The binder covers a mostly helical surface of a core-binding (CB) domain-containing protein from Hyphomicrobiales, where a hydrophobic patch lies beside acidic side chains and a short loop. The binder is an antibody Fv, its heavy and light chains each numbered sequentially. Every structure and outcome here is computed, not measured.

Target sequence: MNQLATLSIYPAPVLVTAAGERAAYRFLEFFTAQIRNPNTRRAYAEAVGDFCSWMEARGLPSIAAVGSIHIAAYVEELGHTHSAPTVKQRLAAIRMMFN

Starting design: VH: QVQLQQSGADLVRPGASVKLSCTASGFTFIFLLIHWVKQRPEQGLEWIGRILIVLNVAKYAPKFQDKATLTADTSSNTAYLQLSSLTSEDTAVYYCGRIPVSSSWGQGTTLTVSS VL: DIVMTQSQKLMSTSVGDRVSITCKASQIVDDPVAWYQQKPGQSPKPLIYLASNRHTGVPDRFTGSGSGTDFTLTINNVQSDDLADYFCLQAYQEPNTFGAGTKLELK

Computed backbone of the complex, before any changes:
Amino acid sequence: MNQLATLSIYPAPVLVTAAGERAAYRFLEFFTAQIRNPNTRRAYAEAVGDFCSWMEARGLPSIAAVGSIHIAAYVEELGHTHSAPTVKQRLAAIRMMFN
Amino acid sequence: QVQLQQSGADLVRPGASVKLSCTASGFTFIFLLIHWVKQRPEQGLEWIGRILIVLNVAKYAPKFQDKATLTADTSSNTAYLQLSSLTSEDTAVYYCGRIPVSSSWGQGTTLTVSS
Amino acid sequence: DIVMTQSQKLMSTSVGDRVSITCKASQIVDDPVAWYQQKPGQSPKPLIYLASNRHTGVPDRFTGSGSGTDFTLTINNVQSDDLADYFCLQAYQEPNTFGAGTKLELK
């Protein structure tokens, strides 16, 4: 099944919600205060950049609009182009954005 | 809606470097991606790369990895495109923008590389 | 890299006609395909995103269609204001890539 066919139901972009902004600030606080290893910090930044690029391309305007189906679609796509350890690391970074 | 304001036209000599800027305003989401695009009449539009301003993390098209450097200043919400070792092939209009869903594009910066 | 091919470089038409501009990808690219209009001396103007969604303010005579590898921008009831270059873009994977463009002119 073409993974992106399930993404064609995404609505037009919507404004960032307060919940999305709060999640973004929690991630930035974690990123700056908790991730001290420079290699880990770089890997997380790249993962966030790639996920934001993926979201933008598919019309996902904010973190608050992202649901489990969007994360599952992204993880499946990563599995086609990245090693299992890389997929696991990127999923860990994305989970931090929502926790 | 995000507004993007680019720096003015520049005339530079071969071998020099130049740094073009793109300042974002009017946004409500801090994970703002800025894309850079080169336009020449014969080569059309070419994607250079994109940068996530808040984390200052960039990704490049392979053909621009040795030519372009993307940086950001989070305090001013400004993205920068630095082009090094300029040649006549770098003469172009450079756009910053958000793609594909957003309608926000800067006005473009004309760079002329001439001896 | 994914190559986006616009086979028609120049199209001549008349006011009121229907014009279809095509774009073919070198591999399957799902919905992240966009269309842009550009007039001389101006920035590209977004028309269509996700293959078929019109941007706010774009007249409904502009329609996008297609999937997989074959994408089409259709302009119904062409107006003199539609004289411009038209580009497709895929954002399915990085590097993002543009078609070479199709110039629309009026007879």

Round 1. Heavy R50 forms a salt bridge with target D50. Should I prioritize heavy R50S when choosing which binders to make?

Prediction: No; modelled binding falls sharply, and the swap is dropped. No reliable pose emerges, probably because short, neutral serine cannot replace the charge pair.

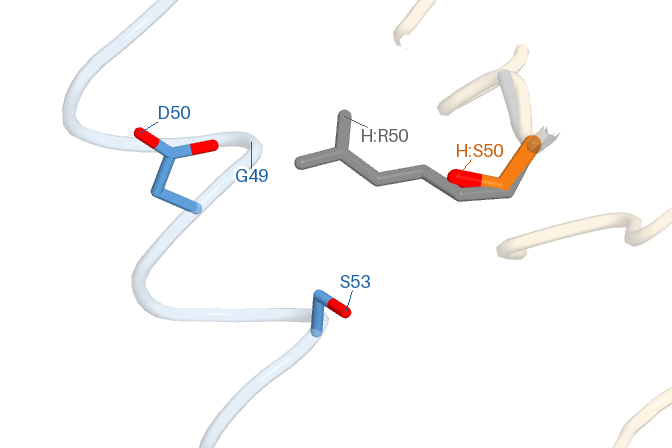
Heavy R50S is overlaid on the earlier pose, with the old side chain gray, the new one orange and target G49, D50 and S53 blue. Throughout, dashed lines are the polar contacts of just the one model drawn; the text counts only contacts that most of the models share.

Round 2. Heavy L33 rests against target C52, S53 and E56. Is heavy L33W likely to gain or lose affinity?

Prediction: It is likely to lose a great deal, so leucine stays. The binder's placement becomes uncertain, suggesting that tryptophan is too bulky against this helix.

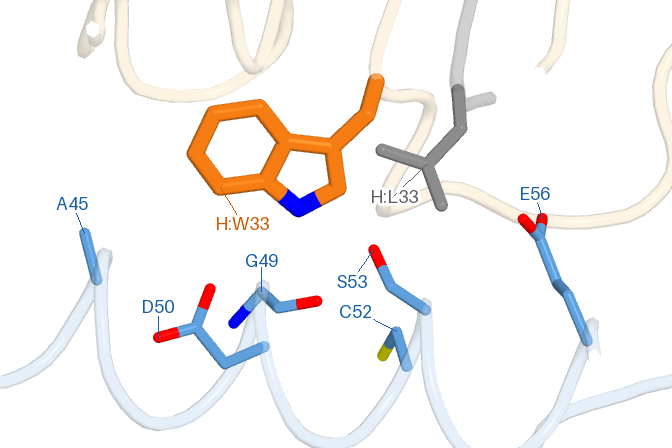
Heavy L33W is shown with target C52, S53 and E56.

Round 3. Besides heavy L33 on that helix, heavy L55 touches target F31, A45 and V48. Does heavy L33F/L55V reduce predicted affinity?

Prediction: Yes, greatly, and both leucines remain. No dependable complex is found. Phenylalanine may crowd the helix or valine may fall short of the patch, but their effects cannot be separated.

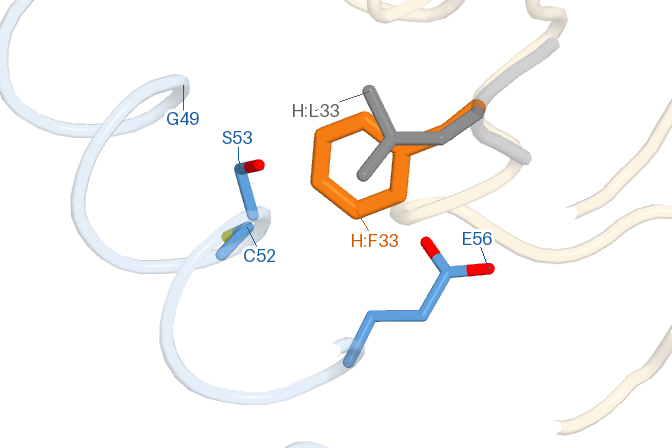
Heavy L33F is shown with target G49, C52, S53 and E56.

Round 4. Heavy F31 lies against target A24, C52 and I63, while light Y49, in the framework, meets target P13. Any binding penalty from heavy F31W/light Y49G?

Prediction: Yes, a large computed penalty, and neither swap is kept. The pose is unresolved. Tryptophan could overfill its site, and glycine removes an aromatic contact; either might be responsible.

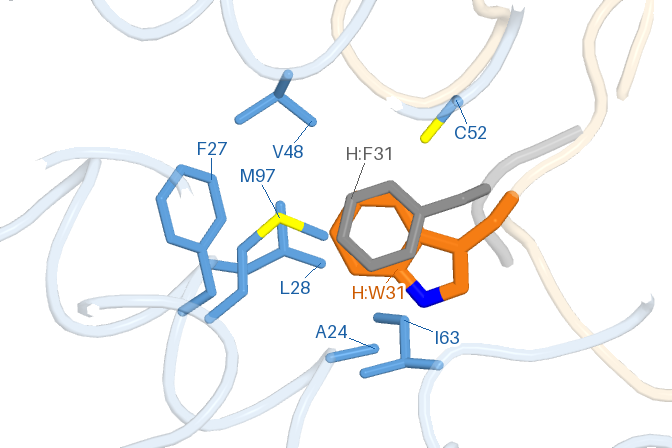
Heavy F31W is overlaid on the earlier pose with target A24, C52 and I63.

Round 5. Heavy L55 sits on the hydrophobic patch, and light Y49 on target P13. Does heavy L55Y/light Y49L make the association less stable?

Prediction: Yes, far less stable in the model, so the pair is discarded. The binder finds no clear placement. Tyrosine's size and hydroxyl may suit the patch poorly, although the light swap could also matter.

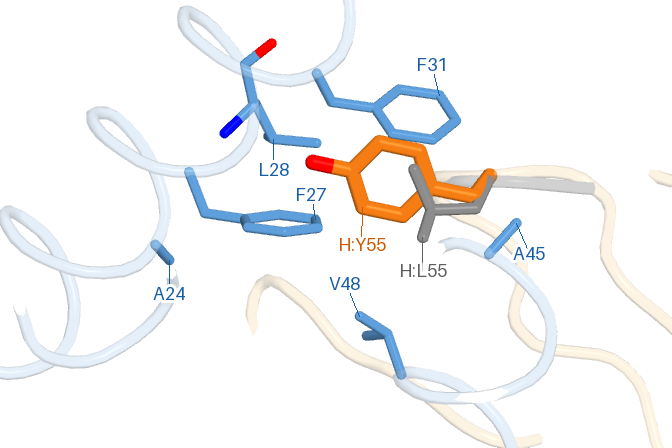
Heavy L55Y is overlaid on the earlier pose with target F31, A45 and V48.

Round 6. Heavy R50 pairs with target D50. Should I expect heavy R50T to boost binding?

Prediction: No, expect a decline; the starting sequence remains the best design so far. Again there is no trustworthy pose. Threonine, like serine, lacks arginine's reach and charge, which plausibly explains both losses.

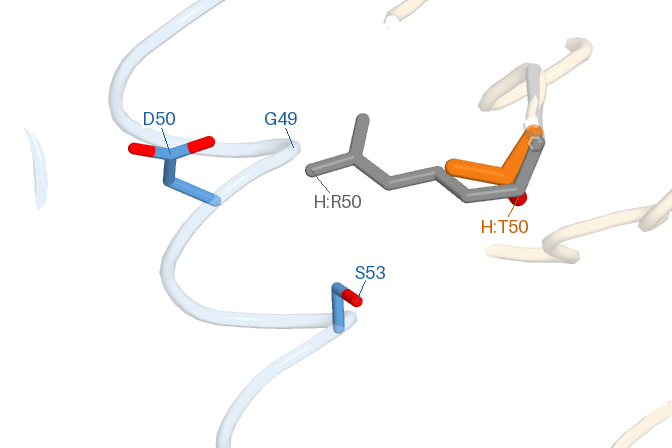
Heavy R50T is shown with target G49, D50 and S53.

Round 7. Light D30, in CDR-L1, has no consistent contact with the target. Should I prioritize making light D30E?

Prediction: Yes; modelled binding rises, and the swap carries forward. Glutamate just grazes target R58. Its extra length may bring the negative charge nearer that arginine, though so faint a contact is a thin explanation.

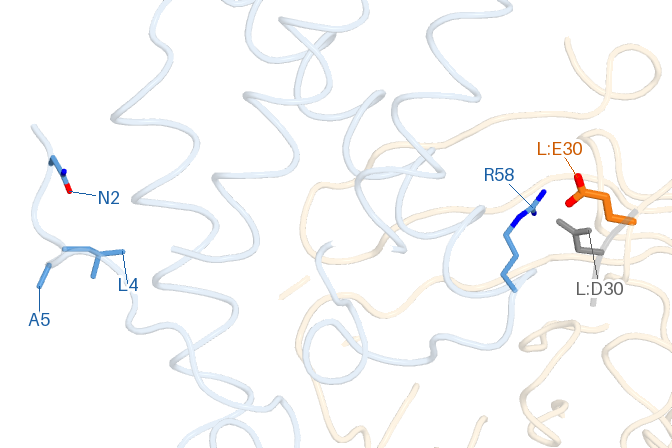
Light D30E is shown with target N2, L4, A5 and R58.

Round 8. Heavy F29, in CDR-H1, leans on S62 in the target's loop. Is heavy F29D likely to gain or lose affinity?

Prediction: It is likely to gain a great deal, and becomes the best design so far. Aspartate touches target S62 and I63 and hydrogen bonds to the latter's backbone. That bond probably anchors the loop as phenylalanine cannot, outweighing a new like-charge approach between light E30 and target E77.

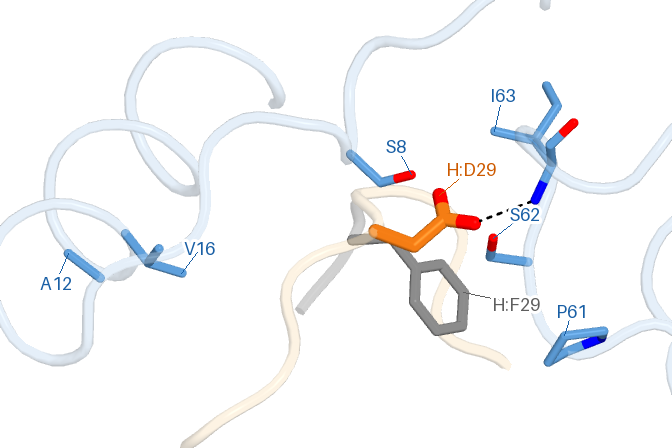
Heavy F29D is shown with target P61, S62 and I63.

Round 9. Heavy V101, in CDR-H3, contacts target E56 and G59. Does heavy V101T reduce predicted affinity?

Prediction: No, it leaves it about as is, and valine stays. Threonine keeps the target G59 contact and hydrogen bonds to the backbone of target E56. The bond may only repay the cost of taking the hydroxyl out of water.

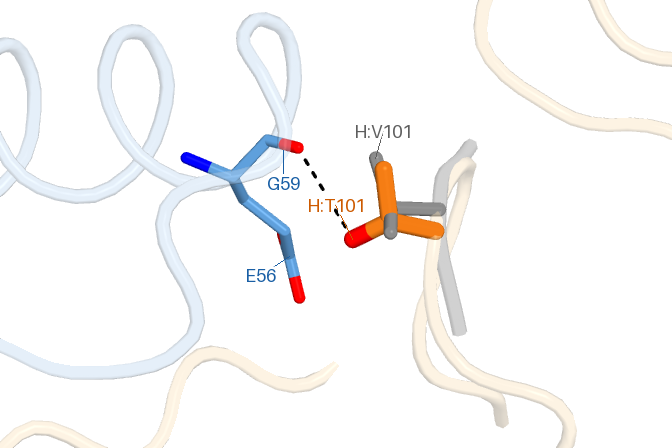
Heavy V101T is shown with target E56 and G59.

Round 10. Heavy I30 sits against target A23, A24 and F27, while light Y92 only brushes target R58. Any binding penalty from heavy I30P/light Y92K?

Prediction: None; it is a computed bonus, and both swaps are kept. Proline retains target A23 and A24, while lysine makes no lasting contact. Heavy F27 gains target E21, and light E30 is no longer close to target E77. A stiffer CDR-H1 or reduced repulsion may help, but neither swap can be credited alone.

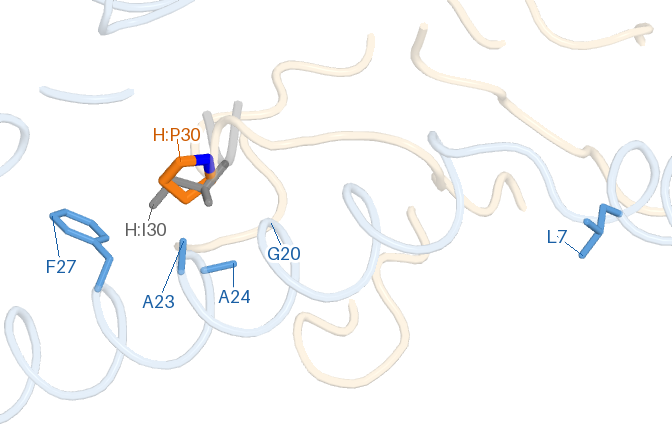
Heavy I30P is shown with target A23, A24 and F27.

Round 11. Heavy L52, in CDR-H2, fits against target V48, G49 and C52. Does heavy L52F make the association less stable?

Prediction: Yes, the modelled association is much less stable, so leucine stays. Phenylalanine loses target C52, heavy F31 and L55 lose target V48, and heavy V54 loses target F27. The larger ring seems to pry its neighbours off the surface.

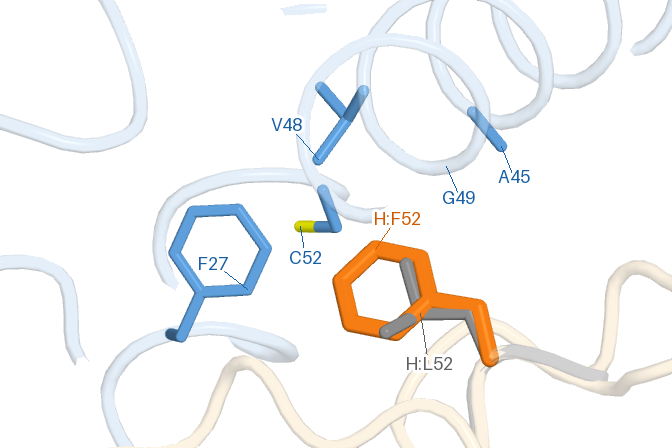
Heavy L52F is shown with target V48, G49 and C52.

Round 12. Heavy L52 still covers target V48, G49 and C52. Should I expect heavy L52D to boost binding?

Prediction: No, expect a steep decline; the swap is dropped. No convincing pose results, probably because aspartate removes hydrophobic packing and puts a charge against a nonpolar surface.

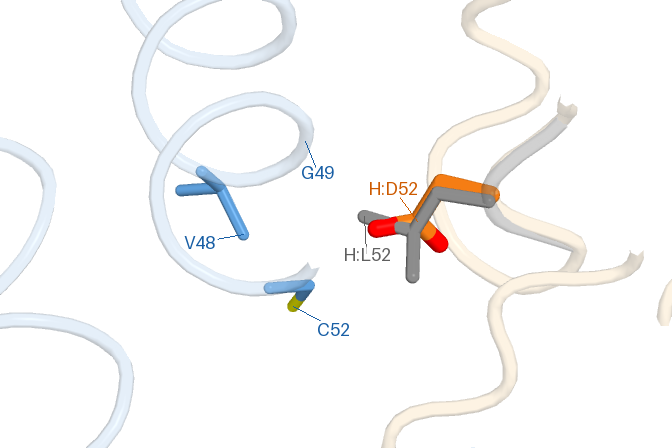
Heavy L52D is overlaid on the earlier pose with target V48, G49 and C52.

Round 13. Heavy L55 now nestles among target F27, F31, A45 and V48. Should I prioritize making heavy L55I?

Prediction: No, deprioritize it; computed binding falls, and leucine stays. Isoleucine touches the same residues, so its own contacts do not explain the loss. Elsewhere, heavy F27 trades target G20 and E21 for target L15 and a backbone hydrogen bond with target V16. Heavy P30 also gains target L15, while heavy V54 loses target A24. Branching nearer the backbone may subtly alter the fit.

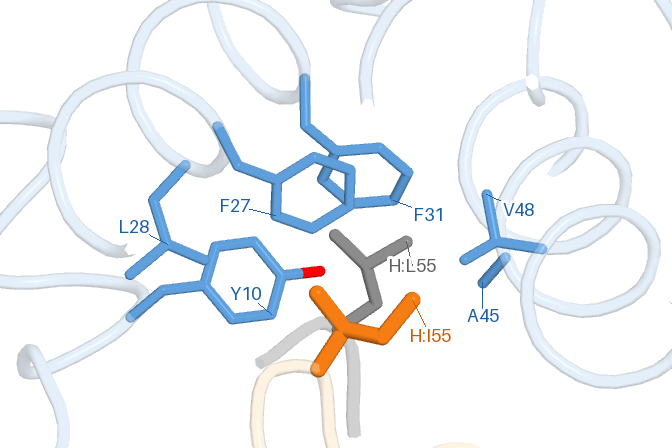
Heavy L55I is shown with target F27, F31, A45 and V48.

Round 14. Heavy L55 occupies that same patch, and heavy K59 forms a salt bridge with target D50. Is heavy L55I/K59G likely to gain or lose affinity?

Prediction: It is likely to lose heavily, and is set aside. The binder shifts, the salt bridge vanishes, isoleucine keeps only target A45 and V48, and heavy D29 loses its hold on target I63. Since heavy L55I alone costs less, removing the lysine probably adds to the damage.

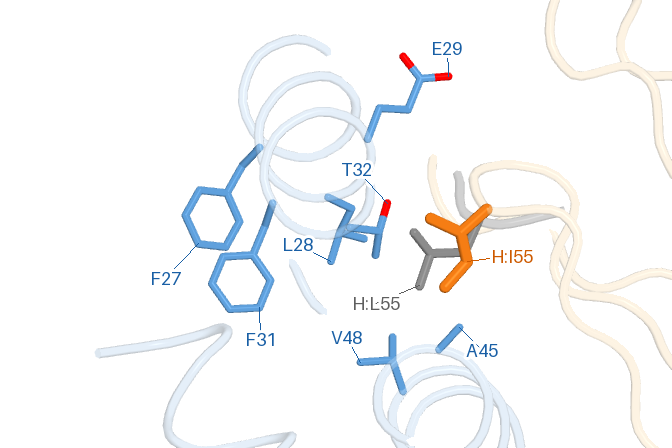
Heavy L55I is shown with target F27, L28, F31, A45 and V48.

Round 15. In the best design so far, heavy V101 touches target P61 as well as E56 and G59. Does heavy V101T reduce predicted affinity in this setting?

Prediction: No, it is about unchanged, and valine again stays. Threonine bonds to the backbone of target E56 and keeps target G59 but not P61, while light Y49 loses target G59. The gains and losses appear to cancel.

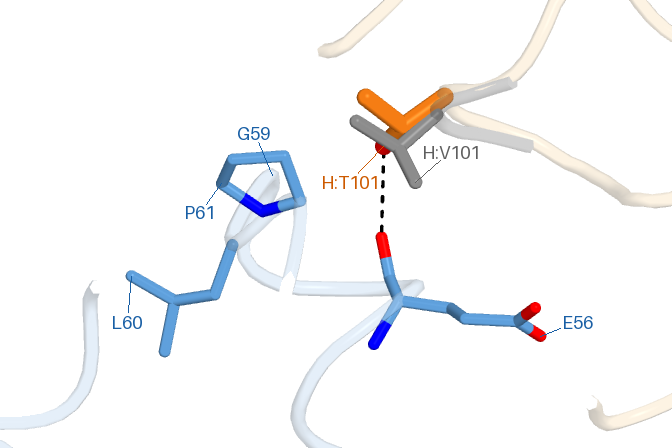
Heavy V101T is shown with target E56, G59, L60 and P61.

The best design overall carries heavy F29D/I30P and light D30E/Y92K. It is predicted to bind far better than the start, with a confidently modelled interface.

Final design: VH: QVQLQQSGADLVRPGASVKLSCTASGFTDPFLLIHWVKQRPEQGLEWIGRILIVLNVAKYAPKFQDKATLTADTSSNTAYLQLSSLTSEDTAVYYCGRIPVSSSWGQGTTLTVSS VL: DIVMTQSQKLMSTSVGDRVSITCKASQIVEDPVAWYQQKPGQSPKPLIYLASNRHTGVPDRFTGSGSGTDFTLTINNVQSDDLADYFCLQAKQEPNTFGAGTKLELK

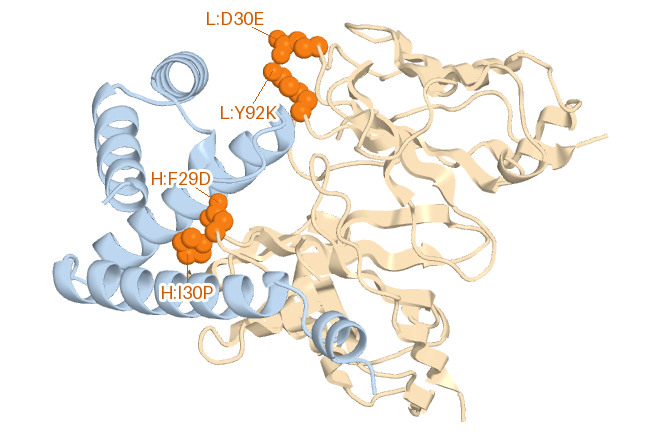
The final complex is shown with the target pale blue, the binder pale orange and the side chains that differ from the start as orange spheres.

Against this target, the predictions favor a closely fitted hydrophobic centre: leucines at heavy 33, 52 and 55, with heavy F31 alongside, covering the surface around target V48 and C52. They also favor long, positive side chains at heavy 50 and probably heavy 59, facing target D50. Heavy H35 bonds to target E56, and light D31 pairs with target R58, though neither is tested.

At the rim, the predictions favor aspartate at heavy 29 to meet the backbone of target I63, glutamate at light 30, and heavy P30 together with light K92. Valine and threonine serve about equally at heavy 101. They argue against aromatic bulk at heavy 33 or 52, an acid at heavy 52, isoleucine at heavy 55, and giving up either salt bridge to target D50.